Side-chain swaps in a minibinder against a DUF4912 protein

The target is a DUF4912 domain-containing protein from Clostridia, possibly represented here by a single domain. Its binding site combines a largely hydrophobic helix face with a neighbouring strand and loops bearing acidic and nonpolar side chains.

Target sequence: MGAAENFKIHFELPRSYEENEIVLMVRNPFCLFAYWNLSTEVRYVISKHFNRDWESISLILRLYEIADSGVARCVREVGVAPESRKCYFDNLQPGRSYYASLGIKTPEGEVHQVLHSNRIVTPSIAGIPIWKRATVSAEEVSKEKYYGYEERLDFFSFS

Starting minibinder, 91 residues: MSKPDRLLIKLKRLVAQIPEGDDKFKMTIDSAPVESAMKRNQRVFNLSQTNGEKAEKYYKLYLKNRKGIIKTLRIYIAESKRYIKKHAAEQ

This is the structural model for those sequences.
Amino acid sequence: MGAAENFKIHFELPRSYEENEIVLMVRNPFCLFAYWNLSTEVRYVISKHFNRDWESISLILRLYEIADSGVARCVREVGVAPESRKCYFDNLQPGRSYYASLGIKTPEGEVHQVLHSNRIVTPSIAGIPIWKRATVSAEEVSKEKYYGYEERLDFFSFS
Amino acid sequence: MSKPDRLLIKLKRLVAQIPEGDDKFKMTIDSAPVESAMKRNQRVFNLSQTNGEKAEKYYKLYLKNRKGIIKTLRIYIAESKRYIKKHAAEQ
Repeated sequence: MGAAENFKIHFELPRSYEENEIVLMVRNPFCLFAYWNLSTEVRYVISKHFNRDWESISLILRLYEIADSGVARCVREVGVAPESRKCYFDNLQPGRSYYASLGIKTPEGEVHQVLHSNRIVTPSIAGIPIWKRATVSAEEVSKEKYYGYEERLDFFSFS
Repeated sequence: MSKPDRLLIKLKRLVAQIPEGDDKFKMTIDSAPVESAMKRNQRVFNLSQTNGEKAEKYYKLYLKNRKGIIKTLRIYIAESKRYIKKHAAEQ
């Protein structure tokens, strides 16, 4: 029962179009990578609710910085195409906590948040000479999958 | 059948009872990431059973996630019941 499903998942996993999630990963101390998906069913429900083709739905991606107090503030907001599934956030601060959200912009201008990512911390560069900082970025990008994996598994962050 | 699974089934049944409109849309959209989170947490549980070096870490994470999932499902169940009651009073 589990083995057959696990086996099938291994061979079909390159795109999980049925999971509703957004994941943040560290690219380097100044850059995060976001990947997300909305399932076919959720896209259908959204499209029917607004009486609009999916291609015309307005999606808003937000990045929040979490202060030591636990208070989050929106530091980036960008409209993304309905078919988009990834985004980079550049020019961030090292050693800071972030999470992302994906929302739908209603015709009335409100944003209905749908997906909330894991929380992640950009690497610190304390003690790294300025001339080495770009090199640290490249090294951490090479660990991209592993570096973000465990943070991805901690997906409940209630504000 | 696990407790989160039973709660998700209950939630889906309640959401189906909400009349078409903004309230049903909200609960439908809000519940979908919770179902995906449950699938991810099953993978965390599986890692706790197969990764000897990190087994304890994954099991603790599994339990933390499970607690959050149950809390969220209960909140959404209560909210869905309020929507059902609200719409019944409007009729």

The binder meets this site mainly through its second and third helices. Each mutant is made from the best design so far, called the current lead, and compared with it. All structures and binding changes are computed predictions, not laboratory measurements.

Mutant 1. N41F+R43E alters the binder's helix 2, where Asn41 touches target Phe155 and Arg43 forms a salt bridge with target Glu19. Put simply, the binder is predicted to stick about as before, and neither swap is kept. In a shifted pose, Phe41 finds no lasting partner, while Glu43 hydrogen-bonds to target Tyr149 and pairs with Arg152. One salt bridge may compensate for the other.

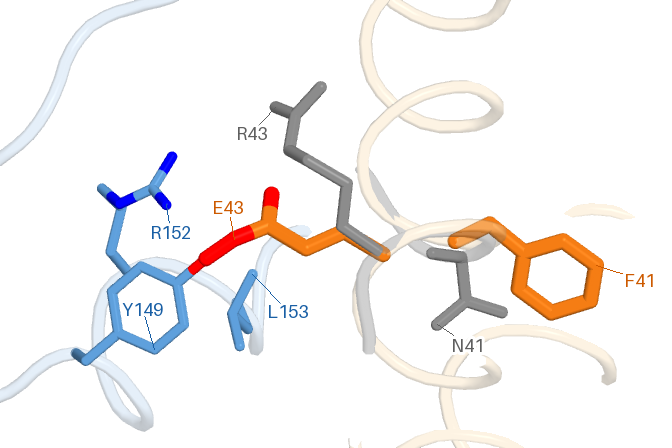
N41F+R43E near target Tyr149, Arg152 and Leu153, with the old binder overlaid on the new pose, old side chains gray, new ones orange and target residues blue. Here and below, any dashes link polar atoms that lie close in one sampled model; the text follows the consensus of the predictions, so the two can differ.

Mutant 2. L61F replaces a helix 3 leucine resting against target Leu153 and Asp154. Swapping in phenylalanine is expected to give a stronger binder, which becomes the current lead. Phe61 keeps both contacts and reaches target Glu150, while binder Asn65 gains hydrogen bonds to the target backbone at Phe155 and Phe156. The larger ring probably covers this loop more fully.

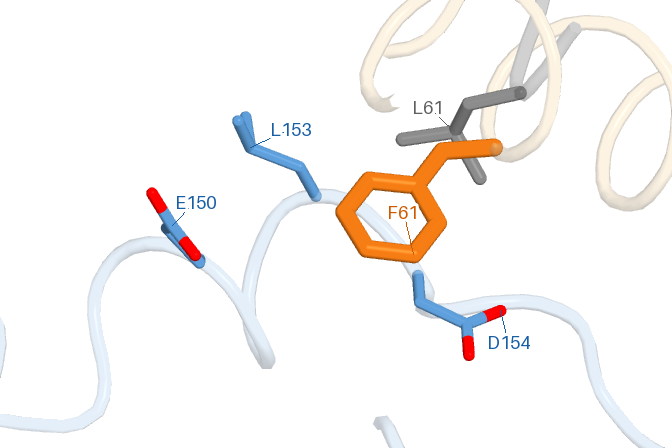
L61F beside target Glu150, Leu153 and Asp154.

Mutant 3. Y58G+F61H changes binder Tyr58, which touches target Leu153, and Phe61, which touches target Glu150, Leu153 and Asp154. After these swaps, predicted affinity is far lower, and both are discarded. The binder cannot be placed reliably, so its new contacts are unknown. Removing one ring and making the other smaller and more polar plausibly costs hydrophobic contact.

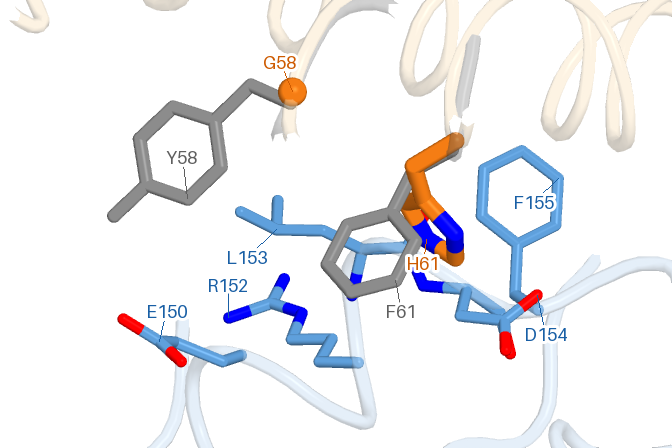
Y58G+F61H overlaid on the earlier pose, near target Glu150, Leu153 and Asp154.

Mutant 4. P33N replaces a helix 2 proline lying against target Leu115. Per the model, the swap probably boosts affinity greatly, and this mutant becomes the current lead. Asn33 hydrogen-bonds to the backbone of target Val114. The binder shifts, its Ser36 gaining a hydrogen bond to target Asn20 while its Asn41, Lys54 and Tyr58 lose contacts. An amide can bond to an exposed strand backbone as proline cannot, and removing proline may also relax the helix.

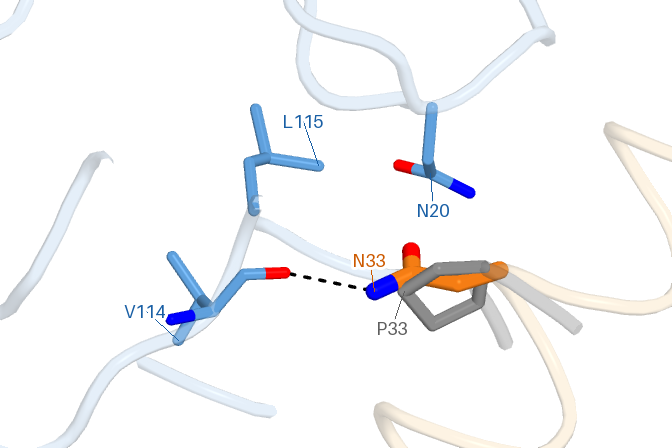
P33N beside target Asn20, Val114 and Leu115.

Mutant 5. F25H changes the helix 2 ring nestled among target Val45, Ile46, His49 and Phe50. Engineered into the current lead, it loosens predicted binding sharply and is dropped. No dependable bound arrangement emerges. Histidine is probably too polar for this mostly hydrophobic patch.

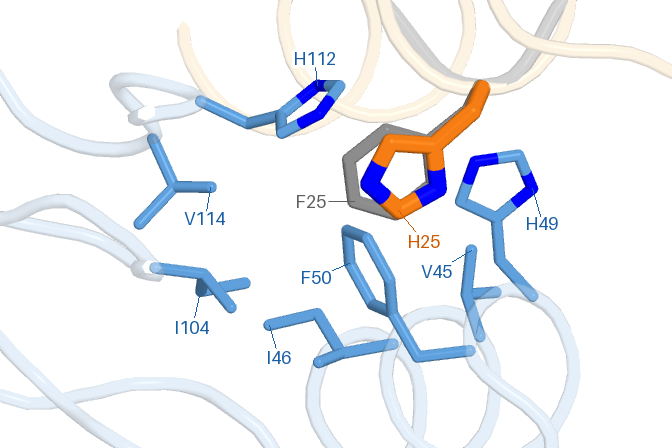
F25H overlaid on the earlier pose, near target Val45, Ile46, His49 and Phe50.

Mutant 6. D30L replaces a helix 2 aspartate that originally hydrogen-bonded to target His112 but has no stable partner in the current lead. With leucine in place, modelled binding is about the same, so Asp30 stays. The pose shifts, but Leu30 also makes no lasting contact, suggesting that this position contributes little.

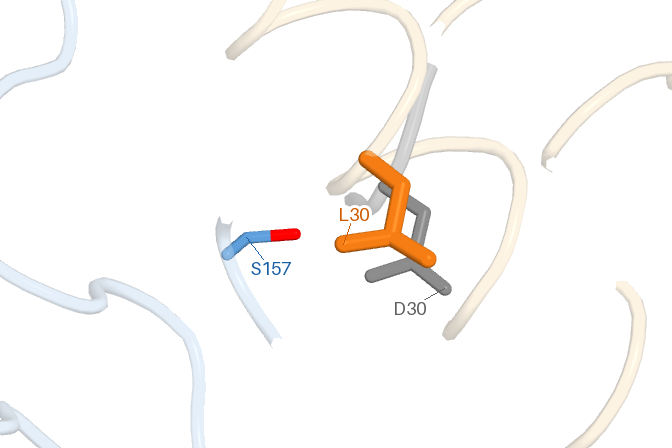
D30L shown with target Ser157.

Mutant 7. K54R changes a binder loop lysine that at this stage has no regular target contact. Put simply, the mutant is expected to stick much as before, and the current lead stands. Arg54 only grazes target Glu5, and binder Arg43 gains contact with target Pro14. Conserving charge at the edge of the interface probably changes little.

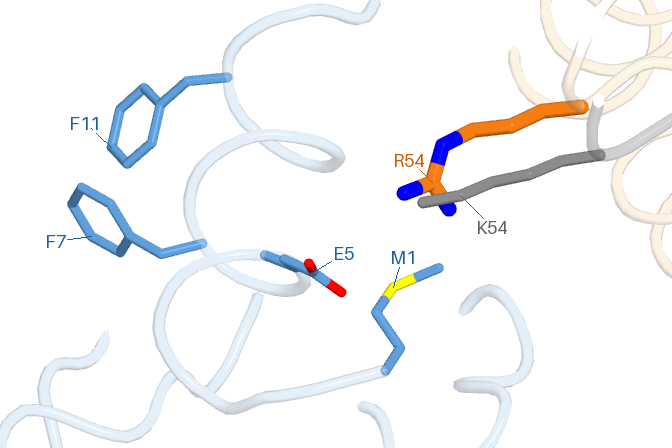
K54R near target Met1, Glu5, Phe7 and Phe11.

Mutant 8. N33F+L47M alters helix 2, where Asn33 bonds to the backbone of target Val114 and Leu47 has no consistent partner. Swapping in this pair is predicted to leave a much weaker binder, so it is rejected. The pose moves, with Phe33 against target Leu115 and Phe155 and Met47 just brushing target Asn6. Loss of the backbone hydrogen bond is a likely cause, consistent with P33N, although L47M may contribute.

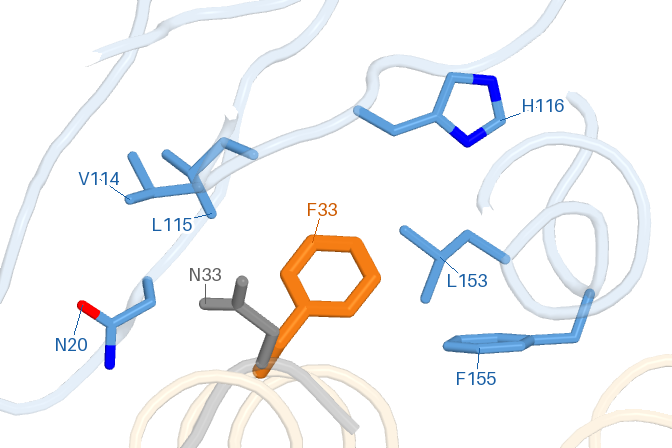
N33F near target Val114, Leu115 and Phe155.

Mutant 9. D22E+F25N changes helix 2 at Asp22, which hydrogen-bonds to target His49 near the like-charged Glu110, and at Phe25, which contacts target Val45, Ile46, His49 and Phe50. After these swaps, computed affinity is much lower, and neither is retained. In a shifted pose, Glu22 leans on target His49, while Asn25 hydrogen-bonds to it and touches target Val45. Binder Ile29 loses target Val114, though it gains Val42 and Val45. As with F25H, a polar residue seems a poor substitute for the phenyl ring, but the two swaps are not separated.

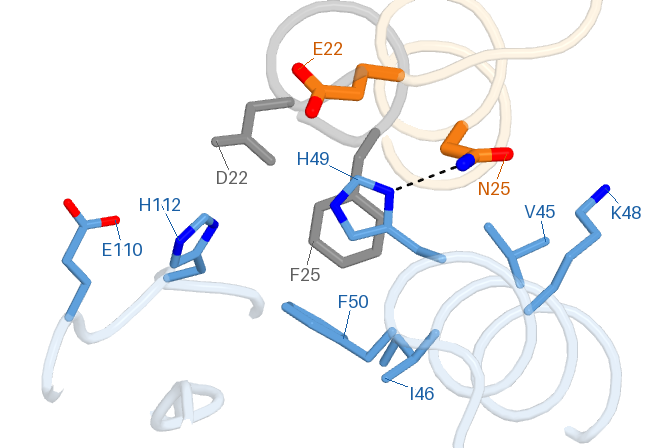
D22E+F25N near target Val45, His49, Phe50 and Glu110.

Mutant 10. A37L enlarges a helix 2 alanine touching target Phe156. Per the model, it probably leaves affinity about unchanged, and Ala37 stays. Leu37 reaches both target Phe155 and Phe156, and binder Arg40 gains a salt bridge with target Glu19. The contacts do not explain why no benefit follows.

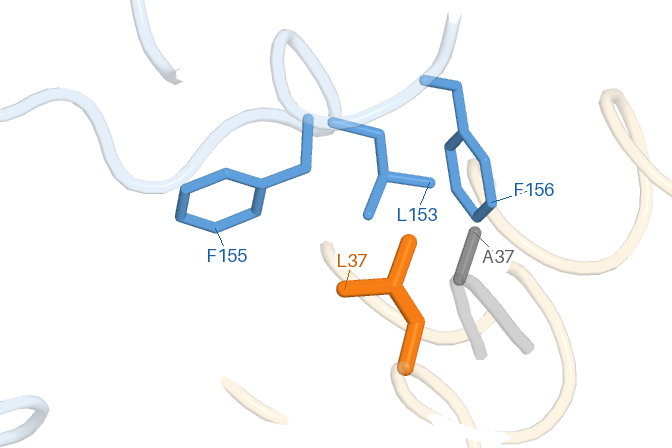
A37L beside target Leu153, Phe155 and Phe156.

Mutant 11. N51F+K64R changes a binder loop asparagine and a helix 3 lysine, neither in sustained contact with the target. With both in place, predicted binding is weaker than for the current lead, and they are set aside. The pose shifts, yet neither new side chain engages the target, so the contacts offer no clear reason.

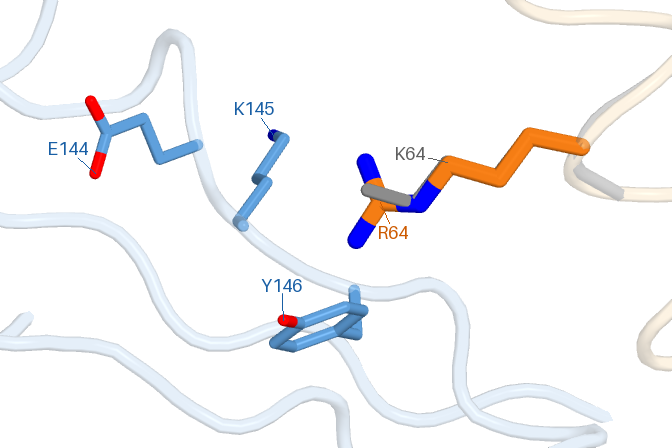
K64R near target Glu144, Lys145 and Tyr146, with the old binder overlaid on the new pose.

Mutant 12. G21P replaces the loop glycine just before helix 2, which lightly brushes target His49. Engineered into the current lead, it is predicted to loosen binding greatly, so glycine remains. The mutant's position on the target is uncertain. Proline restricts the backbone and may distort the turn that positions binder Asp22 and Phe25.

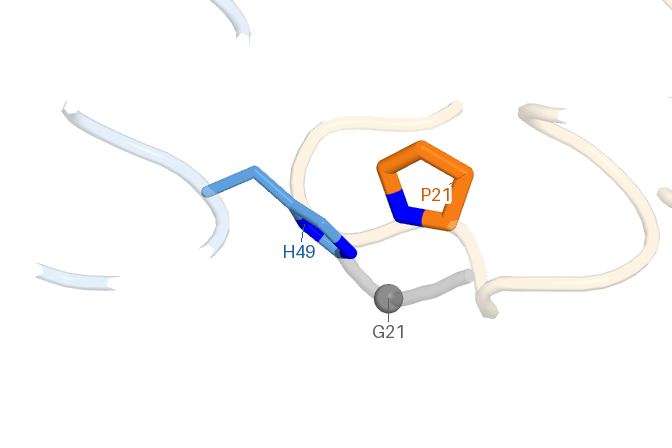
G21P overlaid on the earlier pose, beside target His49.

Mutant 13. D22N+V44F alters helix 2 at Asp22, bonded to target His49 near Glu110, and at Val44, which now lacks a steady partner. Put simply, the pair is predicted to make the binder stick more tightly, and it joins the current lead. Asn22 keeps the hydrogen bond and adds contact with target His112, while Phe44 lies against target Ile9, His10 and Leu13. Binder Arg40 exchanges a salt bridge with target Glu21 for backbone hydrogen bonds at His10 and Leu13. Reduced charge repulsion, added hydrophobic contact or both could account for the gain.

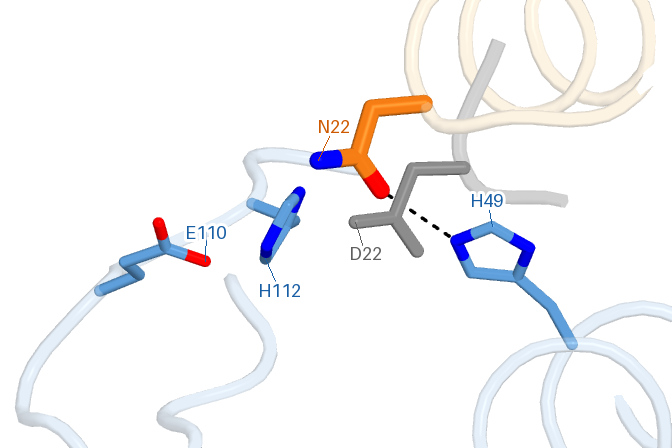
D22N beside target His49, Glu110 and His112.

Mutant 14. I29L+F44W changes helix 2 at Ile29, which touches target Val45 and Val114, and at Phe44, which touches target Ile9, His10 and Leu13. Swapping these in is expected to leave a far weaker binder, and the current lead is unchanged. The pose shifts, with Leu29 retaining only target Val114 and Trp44 only target Leu13. Both remain hydrophobic, so shape probably matters at one or both sites.

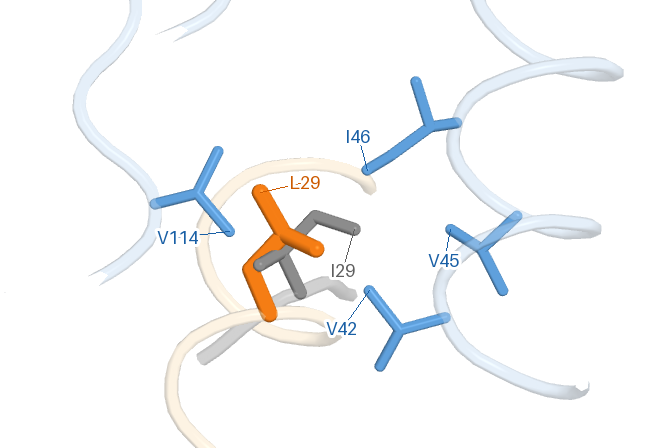
I29L near target Val42, Val45, Ile46 and Val114.

Mutant 15. R40I+Y58L changes both interface helices. Binder Arg40 pairs with target Glu19 and bonds to the target backbone at His10, Leu13 and Pro14, while binder Tyr58 touches target Ile9 and hydrogen-bonds to Glu12. After these swaps, predicted affinity is lower, and both are dropped. The binder adopts a different pose, with Ile40 against target Val23 and Asn118 and Leu58 lacking a stable contact. The lost polar groups may have helped fix its orientation.

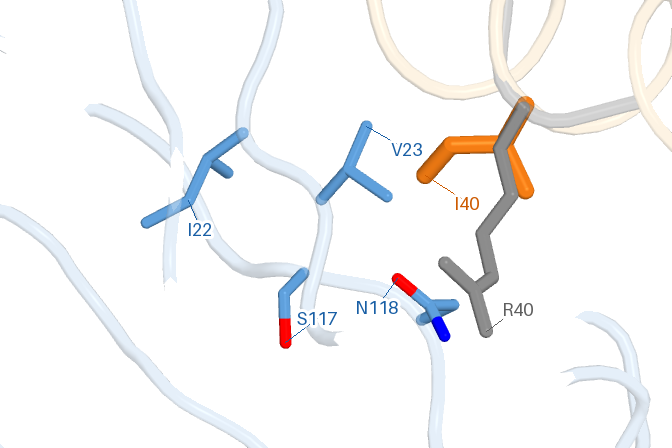
R40I near target Val23 and Asn118, with the old binder overlaid on the new pose.

The best design overall is mutant 13, carrying D22N+P33N+V44F+L61F. Its interface is confidently modelled, and its predicted binding is far stronger than that of the starting design.

Final sequence: MSKPDRLLIKLKRLVAQIPEGNDKFKMTIDSANVESAMKRNQRFFNLSQTNGEKAEKYYKFYLKNRKGIIKTLRIYIAESKRYIKKHAAEQ

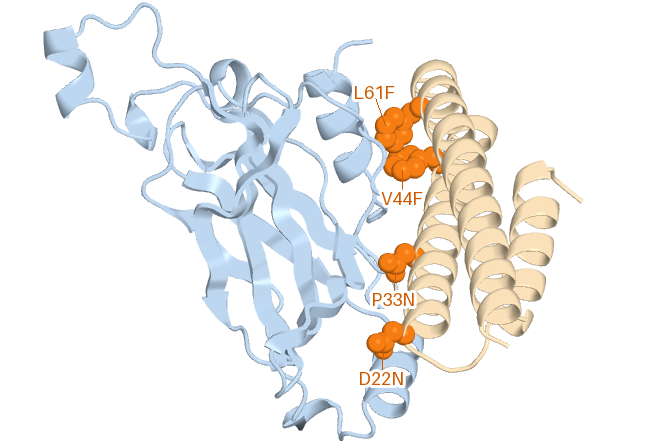
The final complex, with the target pale blue, the binder pale orange and side chains that differ from the start as orange spheres.

Against this target, the predictions favor an interface carried mainly by the binder's helix 2. At one end, Phe25 and Ile29 supply hydrophobic side chains to the patch around target Val45 and Val114, while neutral Asn22 hydrogen-bonds to target His49. In the middle, Asn33 offers an amide to the target strand's backbone. Farther along, Arg40 and Arg43 supply positive charge for target Glu19 and donors for the nearby backbone, and Phe44 covers target Ile9, His10 and Leu13. The benefit of Asn22 and Phe44 is seen only as a pair.

On helix 3, the predictions favor aromatic Tyr58 and Phe61. In the final model both lie against the target helix around Ile9, having left the loop around Leu153, so their partners are less certain.

The swaps to avoid are polar residues at binder position 25 and proline at 21 or 33. Paired swaps also argue, less directly, against a bulky hydrophobe at 33, reshaping the side chains at 29 and 44, and stripping the polar groups from 40 and 58.